Substitutions in a nanobody against glucose-6-phosphate 1-epimerase

The target is glucose-6-phosphate 1-epimerase from Pseudomonadota.

Target sequence: MENITFGQLPAIRITAPDGASAVVTLYGGHLVSWHGADGGERMFLSTRSALDGSRAIRGGVPVIFPQFAERGDGMRHGFARVSSWRLEAHGIEGDAAWAEFGLTDADLAPATAAAWPHRFALALRVTVRANQLEMAFSVRNTGDAPFPFAAALHTYHLVPHLADVRIEGLEAGTLSIADKLDVVYENVGDGITLGTWARVLTLEQEGFRDAVVWNPGAADTAALADMEDDEYQRFVCIEPAQLTPVELAPGAVWEGRYRVS

Starting nanobody, numbered sequentially along the chain: QVQLQESGGGLVQAGGSLRLSCTTSGFTSSIFAESWFRQAPGEEREFVGAIYEEDGSTYYADSVKGRFTISRDNAKNTFYLQMNSLKTEDTAVYYCAALGRGGIPRGQSSYWGQGTQVTVSS

Backbone model:
Amino acid sequence: MENITFGQLPAIRITAPDGASAVVTLYGGHLVSWHGADGGERMFLSTRSALDGSRAIRGGVPVIFPQFAERGDGMRHGFARVSSWRLEAHGIEGDAAWAEFGLTDADLAPATAAAWPHRFALALRVTVRANQLEMAFSVRNTGDAPFPFAAALHTYHLVPHLADVRIEGLEAGTLSIADKLDVVYENVGDGITLGTWARVLTLEQEGFRDAVVWNPGAADTAALADMEDDEYQRFVCIEPAQLTPVELAPGAVWEGRYRVS
Amino acid sequence: QVQLQESGGGLVQAGGSLRLSCTTSGFTSSIFAESWFRQAPGEEREFVGAIYEEDGSTYYADSVKGRFTISRDNAKNTFYLQMNSLKTEDTAVYYCAALGRGGIPRGQSSYWGQGTQVTVSS
């Protein structure tokens, strides 16, 4: 485990014995880089992304909590991706490197806490080994009243070109992407294949009921200040998500996992 | 046991043509795509082109577009690289590869042949 600076952000680098690695910024609990043991960057990160804590990071894996998109009265995509998380633990287990990050209600800015006055503890565990990434996200209700939440891991998968992408396991047949796509797939139970000529990935999710496939396309990207006009061609988002709010009882824990192999 | 075996390499004059073949066997999972790579001495392995199994669409590195064509014959479990208008810069060991769908332990999804030498003389 190594403490580093990513842009202007404090970050943690973990490295497995076989050379697989990940970088997570404390801002947002945000995975910004993943290299498999075979090398090569696997996460897209926009060259225009702010890396100073002033805005949400454009790329990697934003943690979405407690609200997905505009589905509620709060901040778009929730506050987790714009809050500072703490490193709680790290280690090496066999061939794997891992780190665990935490965020609680006590870590929130006063205005954010006032707007969502629930007691909670989030944990995100990032594990790398060989050519596999696992993200385990948990939500604990540490208060005495139930609260609802939605969640997602907004994963930006780096691809050679959007036109090269073939996705299997979400529809009958193969999903290809020409330009803008924004689709929710409910009740995802089987693995998803994300393939290009360069790499075939198996994506598995547990606890997250849904998957979102997103690319802004050319027109929407041109309107984004935090993305170069042609960068939409370099990624596809495939996001394990719990879009129907979970009503979490006091003392209860919800957990979602995403494994990319 | 999964095996890929290249054939058809050799010595050819610049401006000439050569066809490489890759025979596949032993797959227990379905193939997602078949591809060709090459490696010149002292260089990193370089993508040449690929063909997707489902729809037969093809993709090529810029350095070979318009000169190289990938095709396949599924009845023979064989795919090909037709190389036309060869240049001395095309001299390399050519490798065929296959990308499998899911089920490959520990994130490994590719299988490789042993390589076949192509030498383009001036």

Every structure and every effect on binding here is a computational prediction, not a measurement.

F32D in the binder, compared with the starting design, is predicted to produce far looser binding. F32, in CDR1, rests against target R166, E168, T193, G195 and V200. Aspartate removes that broad ring and would bring a negative charge near target E168, though the model finds no reliable pose to confirm a cause. The starting design remains the template, the best design so far, on which each new one is built.

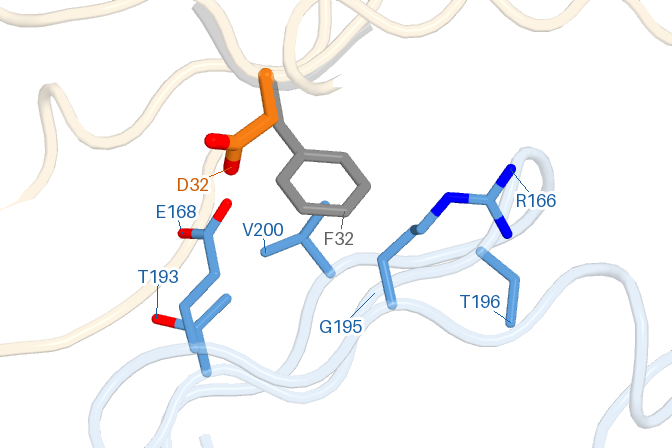
F32D overlaid on the template's pose near target R166, E168 and V200, with the old side chain gray, the new one orange and target residues blue. These views use one predicted model apiece and draw its polar contacts as dashes; the discussion ignores those that don't recur across predictions.

Applied to the template, F32Q is computed to disfavor binding strongly, again without a dependable pose. Glutamine is uncharged, so repulsion alone cannot explain both results. Loss of the ring's packing is the likelier common cause.

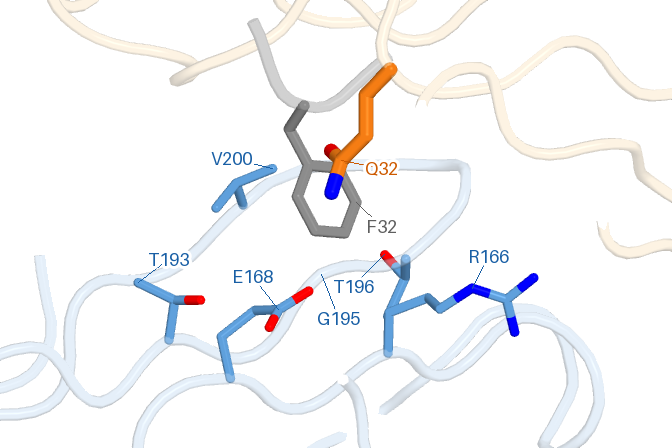
F32Q among target R166, E168, G195 and V200.

The E54T, L99Y, G107S mutant is expected to bind far less avidly than the template, and cannot be placed with confidence. In the template, CDR2 residue E54 hydrogen-bonds to target T174, CDR3 residue L99 lies against target W197 and V200, and G107 only grazes the target. Tyrosine may fit the leucine's hydrophobic site poorly, but the three effects cannot be separated.

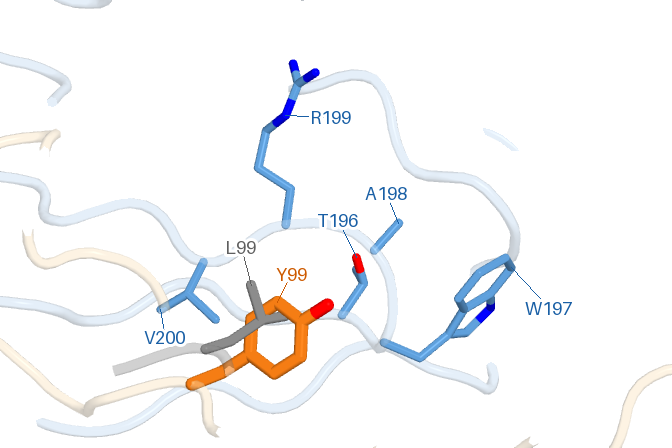
L99Y beside target W197 and V200.

R106S in CDR3 produces tighter predicted binding than the template. The arginine only skims target D95, A130 and N131, and serine makes no lasting contact. Elsewhere, binder Y59 settles against target A163, while binder Y52 loses contact with target T196 and W197, and binder E54 loses its bond to target T174. These shifts do not clearly explain the gain. R106S is carried forward.

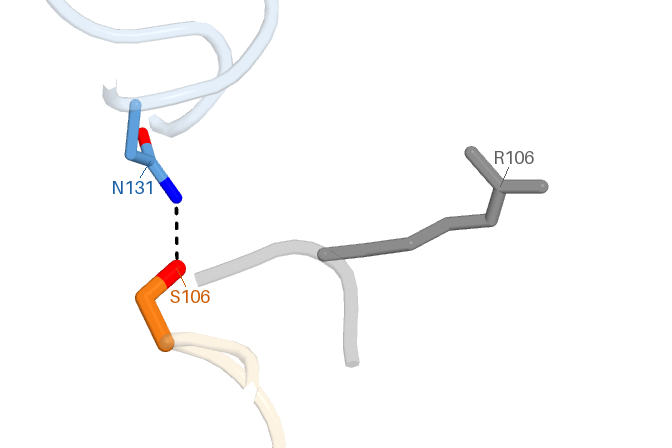
R106S near target N131, with the previous binder overlaid on the new pose.

Applied to this template, Y52V strongly disfavors binding in the model. Y52, in CDR2, hydrogen-bonds to target D164 and lies against target R166. The variant has no reliable pose, plausibly because valine is short and offers neither a flat ring nor a polar group.

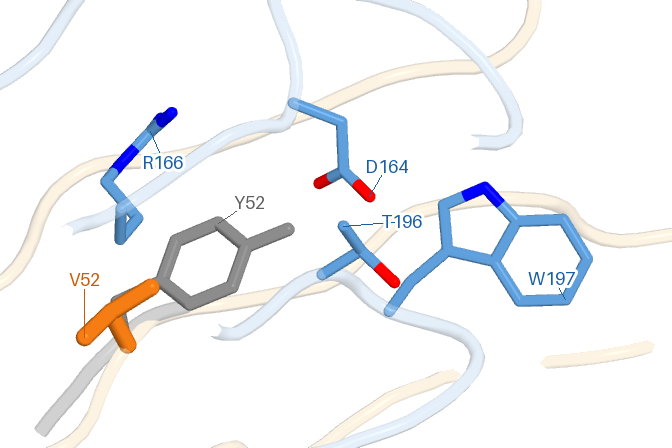
Y52V overlaid on the template's pose near target D164, R166 and W197.

The E54H, T58W mutant is expected to bind about as the template does. Histidine removes a negative charge near target E168, contacts that residue and G173, and hydrogen-bonds to target T174. Binder position 58, previously just brushing target R166, now makes a backbone hydrogen bond to it. More contacts need not make a better design, and neither substitution is kept.

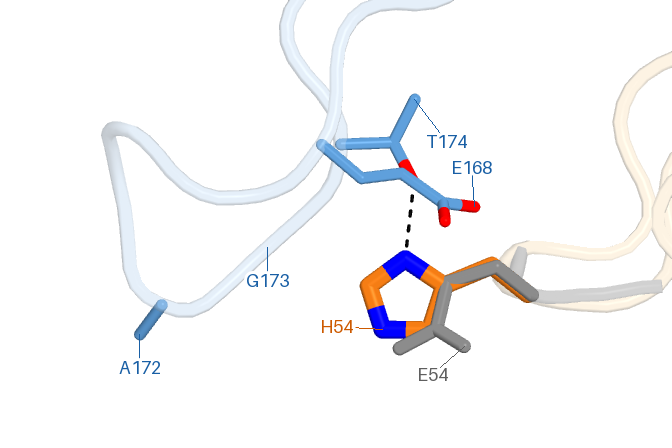
E54H beside target E168, G173 and T174.

E54G with I104T produces tighter predicted binding than the template. Glycine removes the acid near target E168 and leaves only light contact, while CDR3 position 104 has no stable contact before or after. Binder Y52 regains its hydrogen bond to the target's W197 backbone, and binder D55 rests on target T174. Charge relief may help, but the histidine design offered that too, so glycine's small size or flexibility, or I104T, may also matter. Both substitutions enter the template.

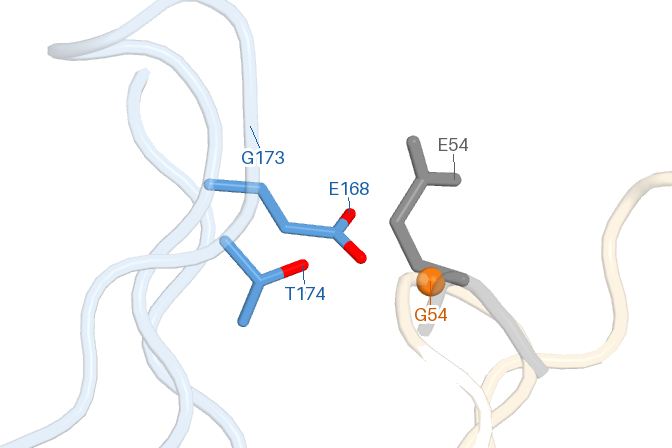
E54G near target E168, G173 and T174.

Applied to the template, L99F is predicted to disfavor binding. Leucine nestles against target W197, R199 and V200, whereas phenylalanine only grazes target W197, A198 and V200. Binder T58 also loses a backbone hydrogen bond to target R166. The site seems to select for shape as well as hydrophobicity, consistent with the design containing L99Y, and leucine stays.

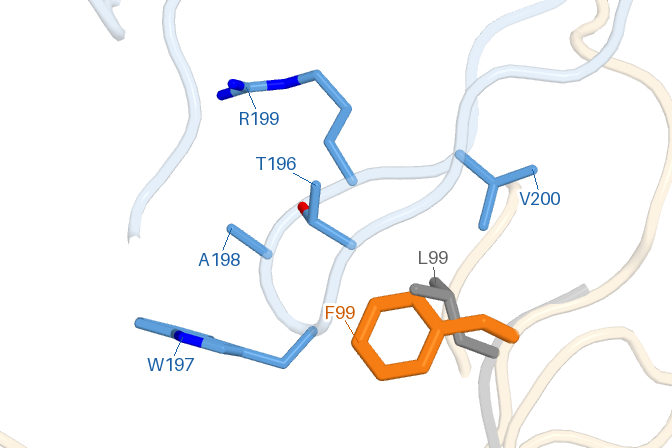
L99F beside target W197, R199 and V200.

The Y52Q, G54K, T104Q mutant is expected to bind far less avidly than the template, and yields no trustworthy pose. It gives up the tyrosine that engages target D164, R166 and W197, whereas binder G54 and T104 have little or no contact to lose. That makes Y52Q the natural suspect, although a long lysine at 54 could also interfere.

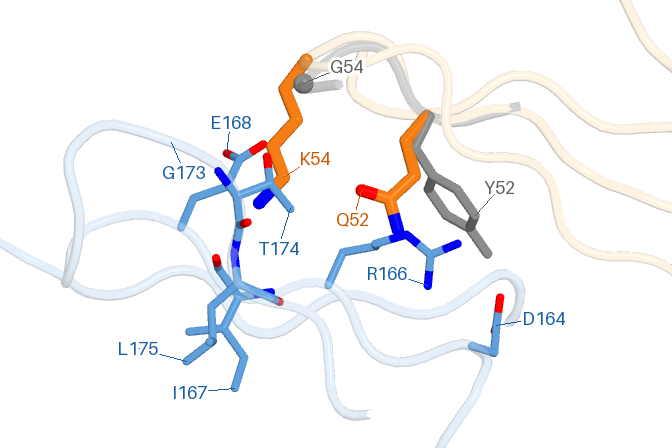
Y52Q and G54K overlaid on the template's pose near target D164, R166, E168 and T174.

Y52H, S57F and T104I together produce predicted binding roughly equivalent to the template's. Histidine, a polar ring, keeps the hydrogen bond to target D164 and lies against target R166 and T196. Binder F57 trades serine's hydrogen bond to target R166 for packing, and position 104 still makes no steady contact. Binder D55 gains a salt bridge to that arginine as binder T58 loses its bond to it, and binder Y59 exchanges target A163 for H161. Gains and losses may cancel, and the template is unchanged.

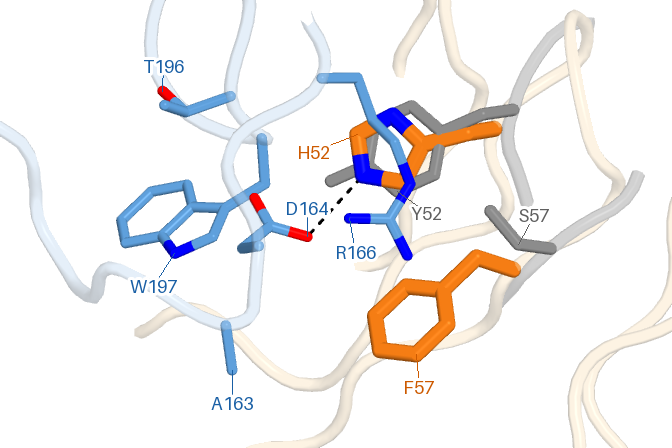
Y52H and S57F near target D164, R166 and T196.

Applied to the template, the combination of S57G, G102H and T104S is computed to be about binding-neutral. Glycine gives up the hydrogen bond to target R166, H102 only brushes target T202, and S104 remains uninvolved. Binder Y52 and T58 lose their bonds to target W197 and R166, respectively, but binder D55 again forms a salt bridge with the arginine, which may compensate. None of the three is kept.

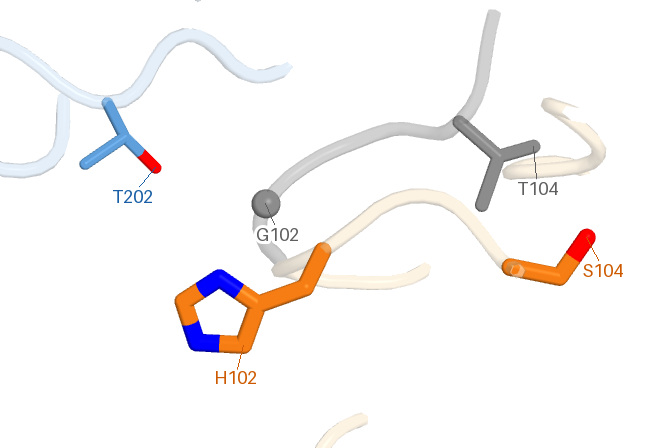
G102H and T104S, with target T202.

The D55H mutant is expected to bind less avidly than the template. The CDR2 aspartate sits against target T174, while histidine makes only glancing contact with target G173 and T174. Lost packing may be responsible, as may the removal of an acid that can pair with target R166.

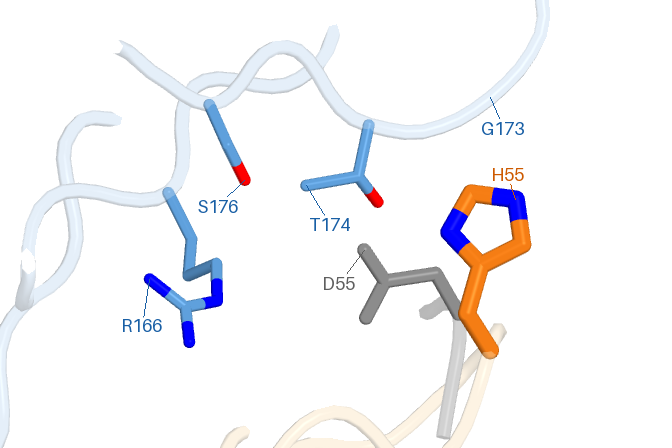
D55H near target R166, G173 and T174.

Y52F with S57N produces far looser predicted binding than the template. Phenylalanine still lies against target D164, R166, T196 and W197, but without a hydroxyl it makes neither of tyrosine's hydrogen bonds. Binder N57 scarcely reaches target R166, and a salt bridge gained by binder D55 does not rescue the design. Since other designs tolerate phenylalanine or glycine at 57, the missing hydroxyl is the likelier cause, though it is not tested alone.

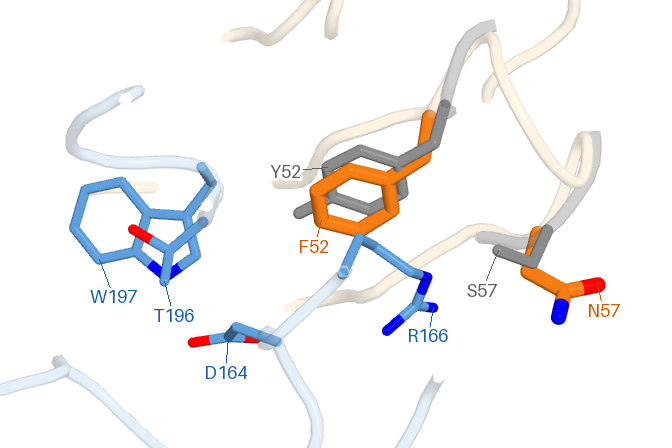
Y52F and S57N beside target D164, R166 and W197.

Applied to the template, F32M with P105R strongly disfavors binding in the model, leaving no reliable pose. Flexible methionine may be a poor replacement for the ring lying across target G195, V200 and their neighbors. Binder P105 has no stable target contact, but replacing a proline could also reshape CDR3.

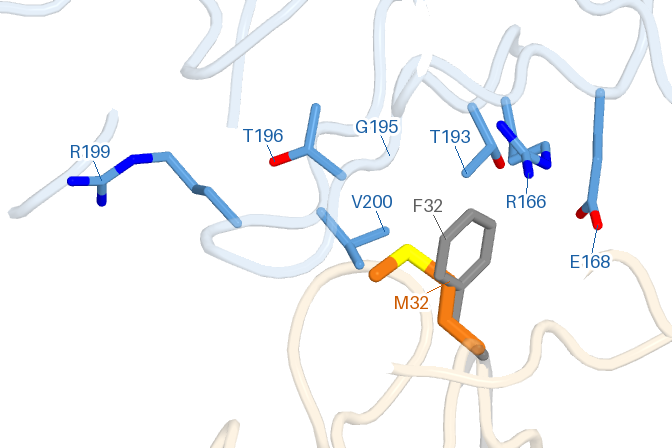
F32M overlaid on the template's pose near target R166, E168, G195 and V200.

The F32W, A50Y, S57Q mutant is expected to bind far less avidly than the template. Locally each substitution looks reasonable: W32 keeps phenylalanine's contacts, Y50 presses on target D164 and W197 where alanine hardly reached W197, and Q57 still hydrogen-bonds to target R166. However, binder Y52 switches its hydrogen bonds from target D164 and W197 to target E168 and T174. The added bulk may push this tyrosine out of its preferred site.

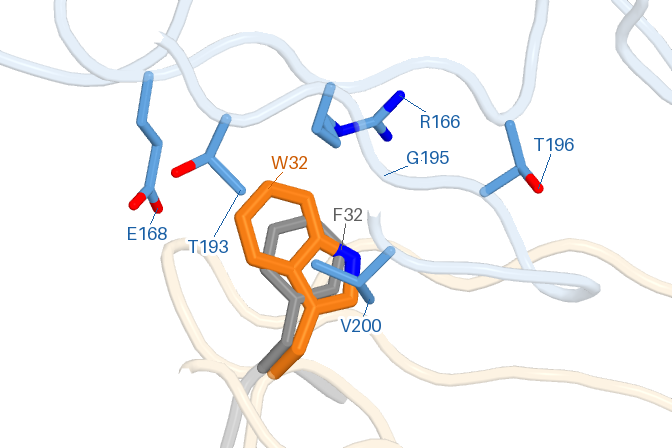
F32W among target R166, E168, G195 and V200.

F32Y, G100S and G102S together produce tighter predicted binding than the template. Y32 keeps a ring against target G195 and V200 but no longer lies against target R166, E168 or T193. In CDR3, S100 grazes target V200 as glycine did, and S102 loses glycine's faint contacts. Binder Y52 gains packing against target T196, while binder D55 and T58 lose contacts with target T174 and R166, respectively. The contacts do not account for the gain, and no single substitution can be credited. All three are kept.

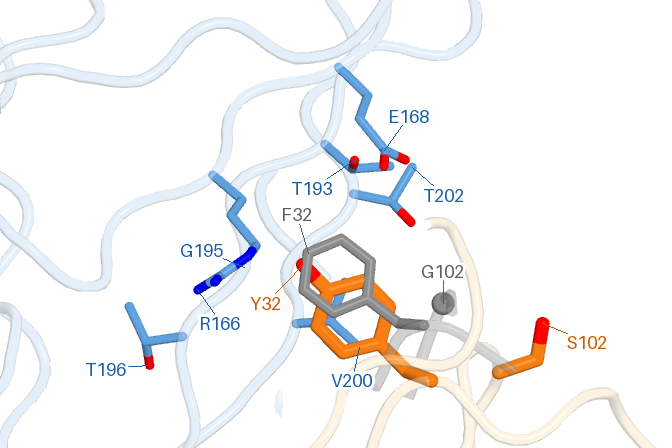
F32Y and G102S, with target G195, V200 and T202.

The best design overall carries F32Y, E54G, G100S, G102S, I104T and R106S. It has a confidently modelled interface and is predicted to bind far better than the starting design.

Final sequence: QVQLQESGGGLVQAGGSLRLSCTTSGFTSSIYAESWFRQAPGEEREFVGAIYEGDGSTYYADSVKGRFTISRDNAKNTFYLQMNSLKTEDTAVYYCAALSRSGTPSGQSSYWGQGTQVTVSS

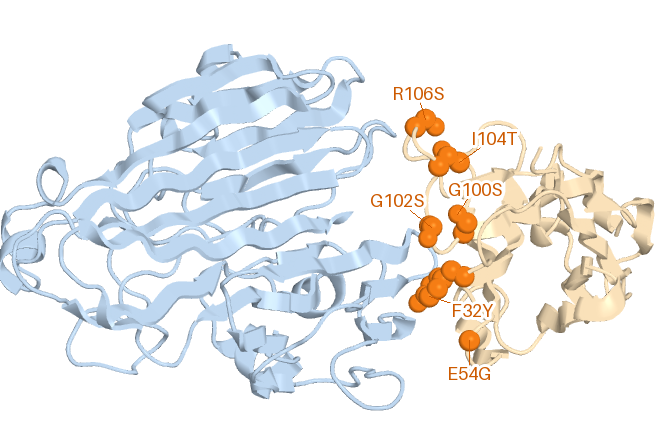
The final complex, with the target pale blue, the binder pale orange and side chains that differ from the start as orange spheres.

The predictions favor a binder that covers the target's hydrophobic W197 and V200 and supplies polar partners for its D164, R166 and E168. Binder position 32 does best with tyrosine or phenylalanine over target G195 and V200. Position 52 calls for a ring that can hydrogen-bond to target D164: tyrosine, or histidine in one combination. Position 99 prefers leucine against target R199 and V200. Around these, the binder's framework residues F37 and F47 and its CDR2 residue Y59 cover target W197, and binder R101 forms a salt bridge with target E168, although none of the four is varied here.

The predictions also favor aspartate over histidine at binder position 55, serine over arginine at 106 and, alongside T104, glycine over glutamate at 54, while 57 tolerates some variety. They argue against removing the ring at 32, losing the ring or its polar group at 52, placing an aromatic residue at 99, and enlarging several neighbors of binder Y52 at once.